# Substitutions in a nanobody designed against CsgC

Target, curli assembly protein CsgC: MARTRQSRPFFFRSMAMMAADLNLQVWLDSGTGAQAGMIVPYVQSPDSRVIDYQLQAIRQGASGTSRITQSGTVDLPADRPTALTQFSLSLGADDQCRIELLLFSQGVQAGVYRFACPRSH

Starting nanobody binder, numbered sequentially: QVQLQESGGGLVQPGGSLRLSCAASGFILNVLITSWVRQAPGEGREWVSDILGLSGRTFYADSVKGRFTIARDNVKNTLYLLMDSLKSDDTAVYYCARPSMVPEGNTQTEYTHWGQGTQVTVSS

Predicted complex (target, then binder):
Amino acid sequence: MARTRQSRPFFFRSMAMMAADLNLQVWLDSGTGAQAGMIVPYVQSPDSRVIDYQLQAIRQGASGTSRITQSGTVDLPADRPTALTQFSLSLGADDQCRIELLLFSQGVQAGVYRFACPRSH
Amino acid sequence: QVQLQESGGGLVQPGGSLRLSCAASGFILNVLITSWVRQAPGEGREWVSDILGLSGRTFYADSVKGRFTIARDNVKNTLYLLMDSLKSDDTAVYYCARPSMVPEGNTQTEYTHWGQGTQVTVSS
């Protein structure tokens, strides 16, 4: 980061610590048939690193709102998938449902990933 | 109780083939990632291959790509490692393993369940 110091505020060369583009691949593995509703989020990194994650799944429907919140730390080996967690969602046909996943590397946000919840059929 | 038991190892010549099996009991191999890991004498553990539980997508270490194939039979609840074009560097004890998973976190760096291992020896 280049910091500009002047008697007046502010510099244009912006913050040195941007959200890092770590080339993370992030996806959901989801079940079908007898495993419908099961979800496992995965992350794959080209480099070995330690990632913190925060996950929230929110389902809204006629019966009300439900929320799953999970967090943790994972070691990502290079170039292989790492499961972050697992959980199940029960979705009605008209339920609204979203999954948001935040990833952090060494305290710096590395990405925000938003998914529609997987549905059977 | 979850149990994993490997079999199918043996002594083979370079260029030979083996099929390893991992019989799982106590639950079905169909949600979480399952792995083959090997340990050569005097070495740390080396990851070999993964198969995802739900989709069945496969992943391989560079050292075995094109030579090894991971497969799963959900009816028999058995994981396989098909090894072709074996080299002396493949000599190791091979383990199947499942990762540790907790509701608030995950660690693919920690395996909860290990088999006893099966010895593969590649020598002329």

All structures and binding effects were predicted computationally, and none was measured experimentally.

## 1. Position 101

Changing M to L at position 101 of the binder appeared to boost predicted binding. In CDR3, methionine had rested against target T85, whereas leucine also reached A83 and Q86. Its branched shape may have fitted this loop better. The mutant became the parent sequence.

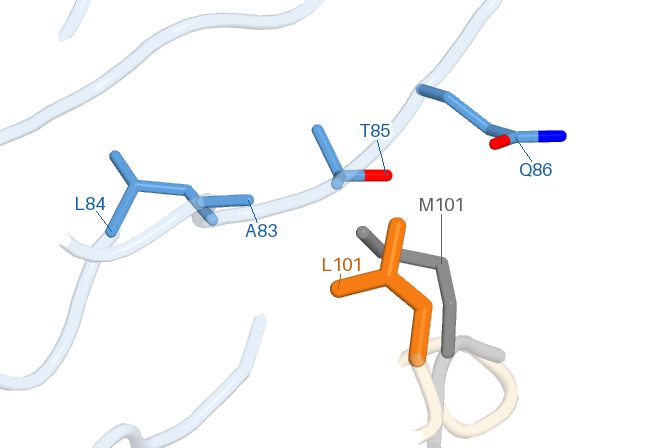
M to L at position 101 near target A83, T85 and Q86, with the old side chain gray, the new one orange and target residues blue. Here and below, any dashes link polar atoms that lie close in one sampled model; a bond that most other predictions lack is treated as absent in the text.

## 2. Positions 52, 54 and 104

The binder with L to I at position 52, L to Y at position 54 and E to Q at position 104 was predicted to be far weaker than the parent sequence, which was retained. In CDR2, L52 had contacted target W27, D29, Y42 and P81, and L54 had covered target D29–G31, Q35 and M38–V40. Binder E104 had no stable partner. The mutant could not be placed reliably, and no single substitution could be blamed.

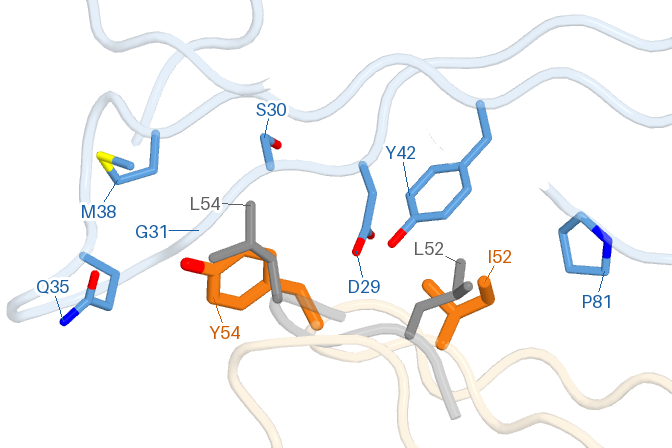
L to I at position 52 and L to Y at position 54, near target D29, M38 and Y42.

## 3. Position 52

The substitution of L to K at position 52 severely compromised predicted affinity and was discarded. No reliable complex emerged, but lysine would probably have buried a charge where leucine met the rings of target W27, Y42 and P81.

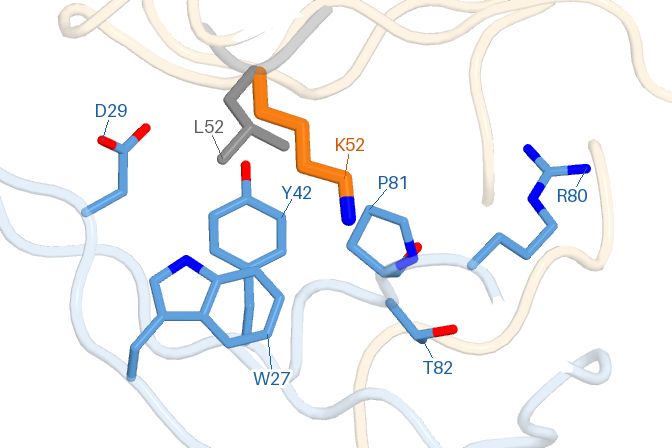
L to K at position 52, overlaid on the parent pose near target W27, Y42 and P81.

## 4. Position 106

In terms of predicted binding, N to T at position 106 was a step backward and was dropped. The CDR3 asparagine had only grazed target T73, and threonine found no lasting partner, so the contacts explained little.

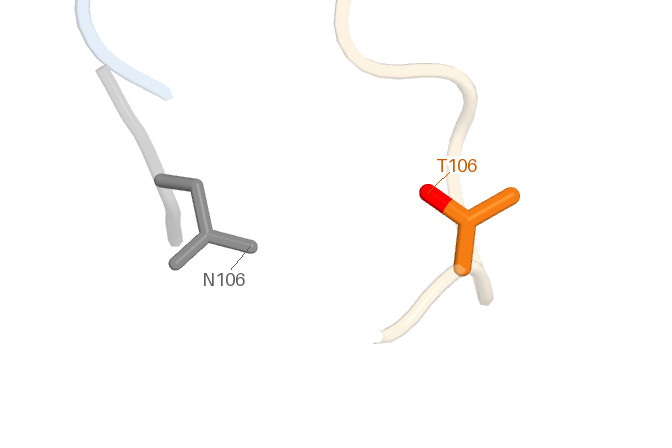
N to T at position 106, with the old binder overlaid on the new pose and no target residue close enough to draw.

## 5. Position 108

After Q to R at position 108, computed affinity was higher, and the substitution was carried forward. Glutamine had brushed target D75, T82 and A83, while arginine brushed T73 and V74. These marginal CDR3 contacts did not account for the gain.

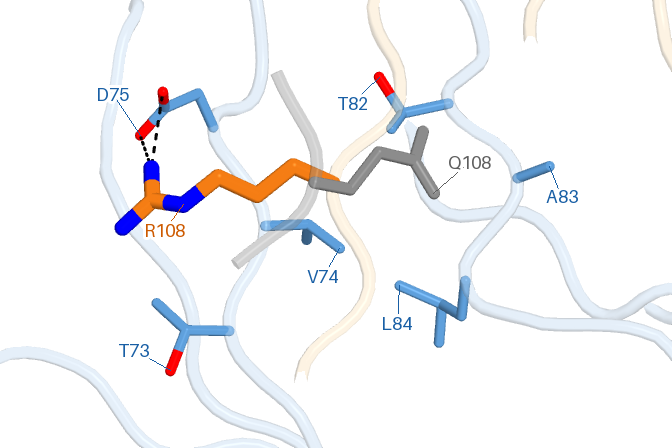
Q to R at position 108, near target T73, V74 and D75.

## 6. Position 54

Changing L to Y at position 54 appeared to compromise predicted binding, so leucine stayed. Tyrosine kept the backbone hydrogen bond to target D29 but no longer reached I39. Binder N30, L52 and F59 also lost contacts with target Q35, D29 and W27, respectively, suggesting that the bulky ring unsettled its neighbors.

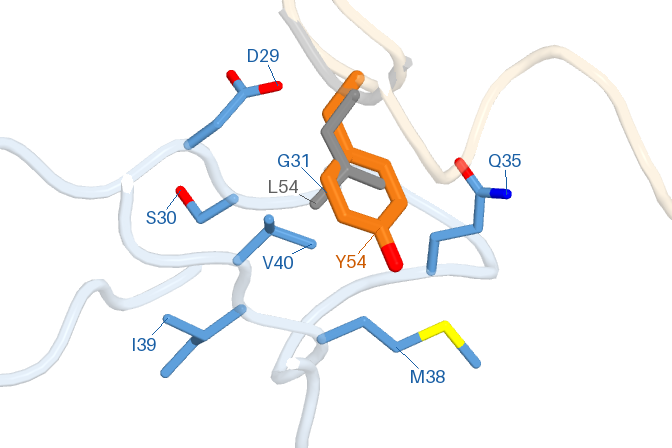
L to Y at position 54, near target D29, M38 and I39.

## 7. Position 50

The binder with D to T at position 50 was predicted to be far weaker than the parent sequence and was set aside. The CDR2 aspartate had formed a salt bridge with target R80. Neutral threonine could not supply that charge, plausibly explaining why no dependable binding mode emerged.

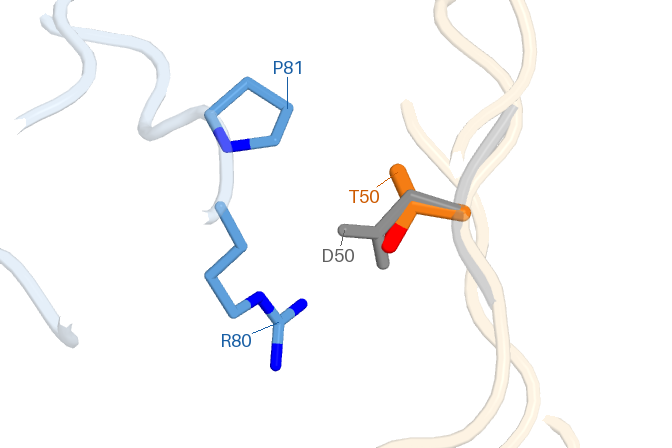
D to T at position 50, overlaid on the parent pose near target R80 and P81.

## 8. Position 54

The substitution of L to H at position 54 sharply reduced predicted affinity and was not kept. The binder's placement became uncertain. Together with the tyrosine result, this suggested that the surface around target M38, I39 and V40 suited an aliphatic side chain better than a polar ring.

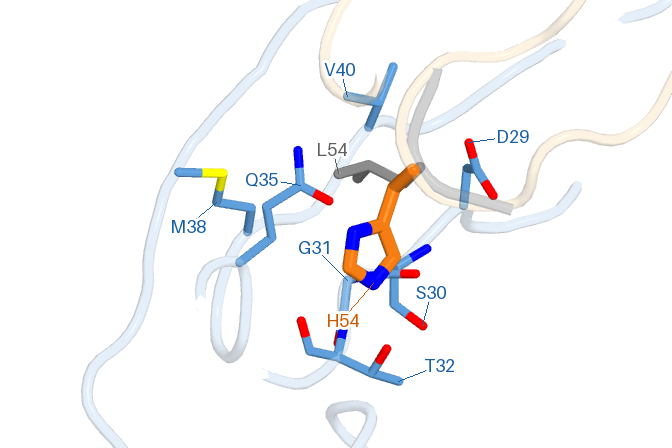
L to H at position 54, overlaid on the parent pose near target D29, M38 and V40.

## 9. Positions 31, 101 and 109

For predicted binding, combining V to I at position 31, L to M at position 101 and T to S at position 109 was a step backward, and the parent sequence stood. In CDR1, isoleucine pressed against target M38, which valine had only skimmed. Methionine contacted target A83 and T85, whereas leucine in this parent contacted only T85. Position 109 remained unengaged. The added contacts did not explain the loss, and cautioned against attributing leucine's earlier advantage to reach alone.

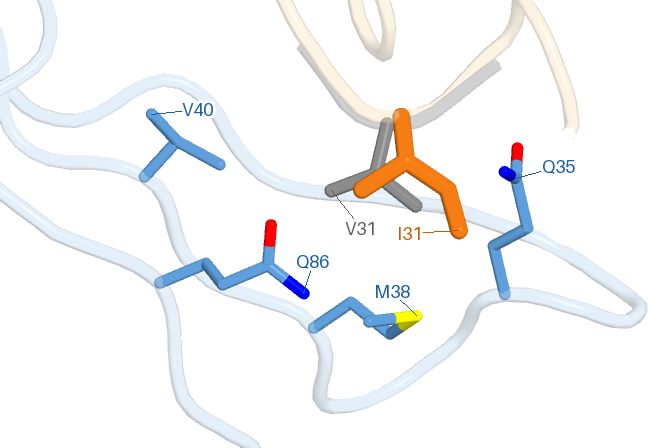
V to I at position 31, near target M38, V40 and Q86.

## 10. Positions 102, 107 and 109

After V to L at position 102, T to V at position 107 and T to S at position 109, computed affinity was higher, and all three entered the parent sequence. Binder T107 had grazed target G72, but V107 lay against target A83, L84 and T85, with a hydrogen bond between its backbone and that of L84. Position 102 stayed unengaged, and binder S109 brushed target D75.

Elsewhere in CDR3, the backbones of E104 and G105 gained hydrogen bonds to target Q70 and T85, respectively, and binder L101 shifted from target T85 to Q86. Binder N30 lost its backbone bond to target Q35. This mutant alone could not separate the three substitutions.

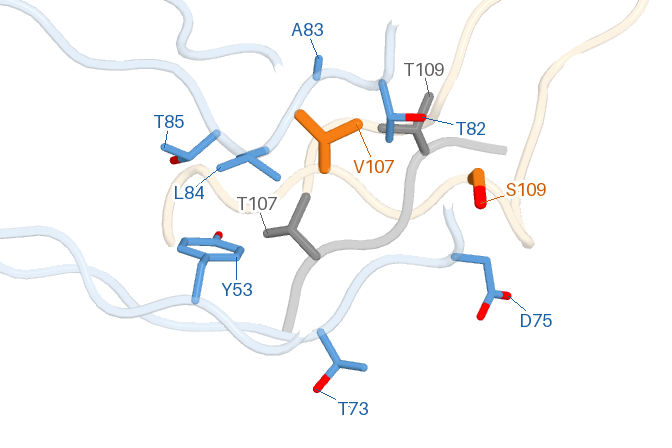
T to V at position 107 and T to S at position 109, near target D75 and A83–T85.

## 11. Position 107

Changing V to T at position 107 appeared to compromise predicted binding, so valine was retained. Threonine left target A83–T85 and merely brushed T73, and the backbone bonds from binder E104 and G105 to target Q70 and T85 disappeared. This reversal isolated a contribution from valine. The two residues have similar shapes, so a methyl group in place of a hydroxyl probably helped seat the loop.

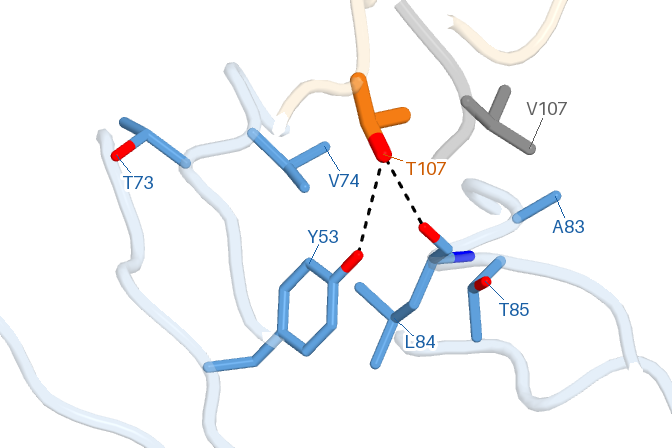
V to T at position 107, near target T73 and A83–T85.

## 12. Position 30

The binder with N to Q at position 30 was predicted to be stronger than the parent sequence and replaced it. Both amides hydrogen-bonded to target Q35, but glutamine also packed against it. The extra methylene likely let this CDR1 residue add surface contact while keeping the polar interaction.

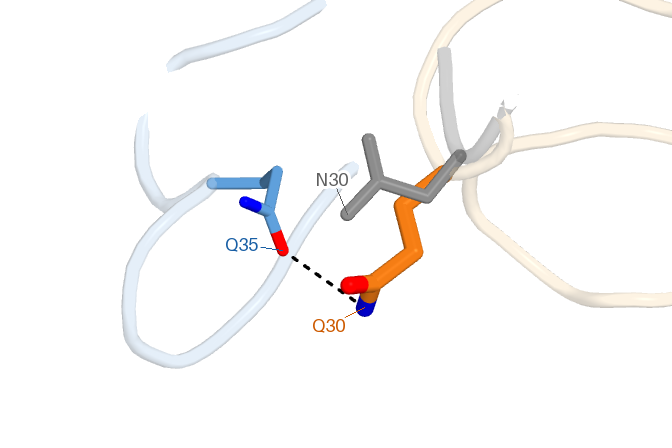
N to Q at position 30, beside target Q35.

## 13. Positions 53, 55 and 105

The substitutions of G to L at position 53, S to I at position 55 and G to R at position 105 severely compromised predicted affinity and were discarded. Binder G53 had lightly touched target D29 and Y42, binder S55 had hydrogen-bonded to D29, and binder G105 had made backbone bonds to target T85 and Q86. No trustworthy complex emerged. Losing the serine hydroxyl or crowding either glycine site could have been responsible.

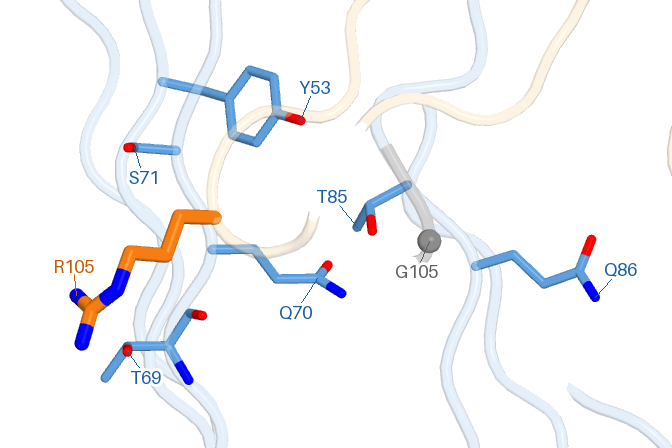
G to R at position 105, overlaid on the parent pose near target Q70, T85 and Q86.

## 14. Position 31

In terms of modelled binding, V to S at position 31 was a setback and was dropped. Valine had nestled against target M38 and Q86, whereas serine only skimmed these and V40. The smaller, polar side chain probably covered this partly hydrophobic patch less well.

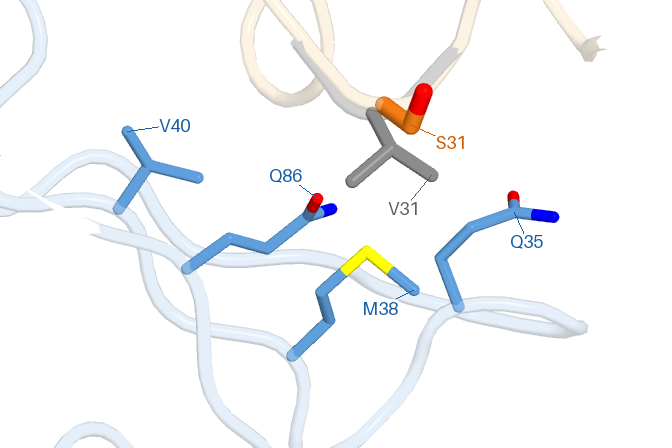
V to S at position 31, near target M38, V40 and Q86.

## 15. Positions 50, 52 and 104

After D to E at position 50, L to N at position 52 and E to H at position 104, computed affinity was far lower, and the parent sequence was kept. The mutant had no well-defined placement. Glutamate preserved the charge but may have been too long to pair well with target R80, and asparagine put a polar group where leucine had met target W27 and Y42. Binder E104 had bonded to target Q70 through its backbone. The individual effects remained unresolved.

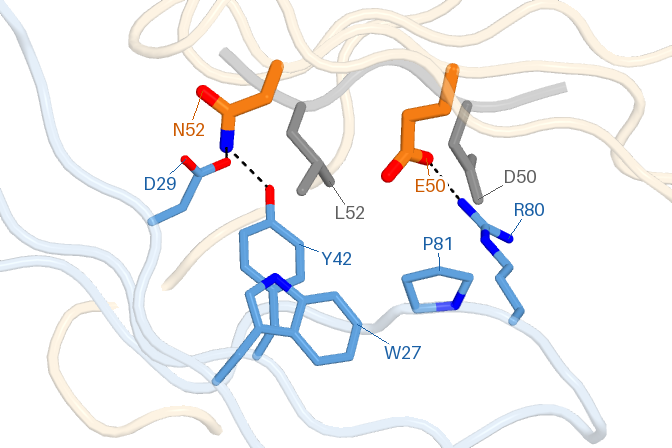
D to E at position 50 and L to N at position 52, near target W27, Y42 and R80.

## 16. Positions 50, 55 and 106

Changing D to F at position 50, S to V at position 55 and N to V at position 106 appeared to weaken predicted binding greatly, and none was kept. The original side chains had supplied, respectively, the salt bridge to target R80, a hydrogen bond to target D29, and hydrogen bonds to target Y53 and the S71 backbone. Nonpolar replacements could provide none of these, which may explain the lack of a credible complex.

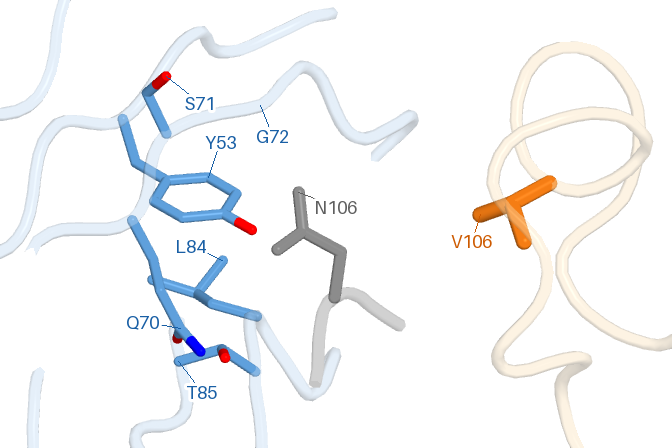
N to V at position 106, overlaid on the parent pose near target Y53 and S71.

## 17. Position 33

The binder with I to L at position 33 was predicted to be weaker than the parent sequence and was set aside. This CDR1 residue kept its packing and backbone bond with target Y42 but lost P81. Binder S35 also lost its hydrogen bond to target R80, although binder L54 gained contact with target V40. Isoleucine's branching apparently spanned Y42 and P81 better.

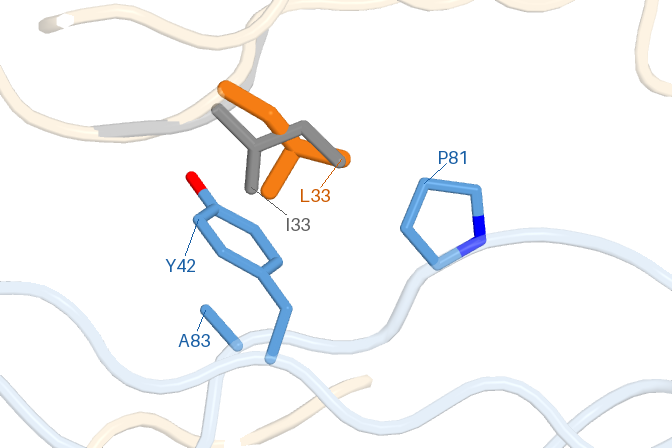
I to L at position 33, near target Y42, P81 and A83.

## 18. Position 105

The substitution of G to Q at position 105 compromised predicted affinity and was not adopted. The backbone bonds to target T85 and Q86 vanished, as did the bonds from binder N106 to target Y53 and S71. Binder L32 replaced L101 against target Q86. Glycine may have permitted a close approach or backbone turn that a side chain hindered.

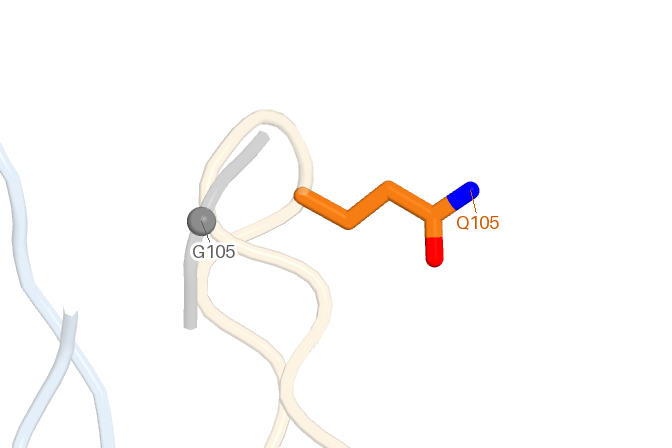
G to Q at position 105, with the old binder overlaid on the new pose and no target residue within drawing range.

## What the predictions favored

The best design was mutant 12, predicted to bind far better than the start. It carried Q30, L101, L102, V107, R108 and S109.

Final sequence: QVQLQESGGGLVQPGGSLRLSCAASGFILQVLITSWVRQAPGEGREWVSDILGLSGRTFYADSVKGRFTIARDNVKNTLYLLMDSLKSDDTAVYYCARPSLLPEGNVRSEYTHWGQGTQVTVSS

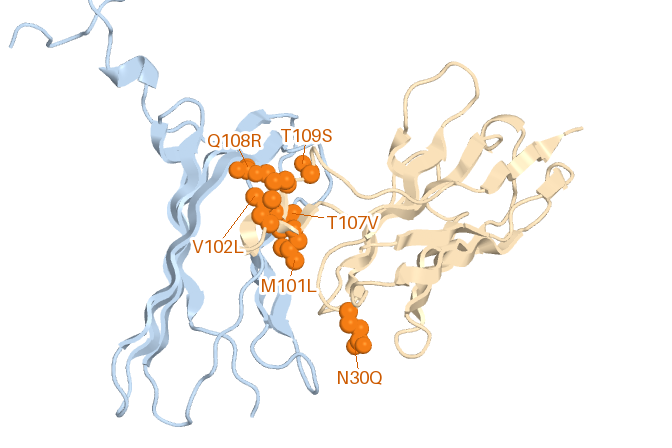
The final complex, with the target pale blue, the binder pale orange and side chains differing from the start as orange spheres.

In CDR2, the predictions favored an aspartate at position 50 opposite target R80, and leucines at 52 and 54 against the surfaces around target Y42 and M38. Binder S55 offered a hydroxyl to target D29, although it was never varied alone. In CDR1, they favored glutamine at 30 against target Q35, valine at 31 against target M38 and Q86, and isoleucine at 33 across target Y42 and P81.

In CDR3, the preferred arrangement used glycine at 105 and valine at 107 to bond with the backbone of target L84–Q86, supported by leucine at 101 and a hydrogen-bonding asparagine at 106. Arginine at 108 helped for unclear reasons. The predictions disfavored removing the charge at 50, adding one at 52, polar rings at 54, hydroxyls at 31 or 107, and added bulk at 105.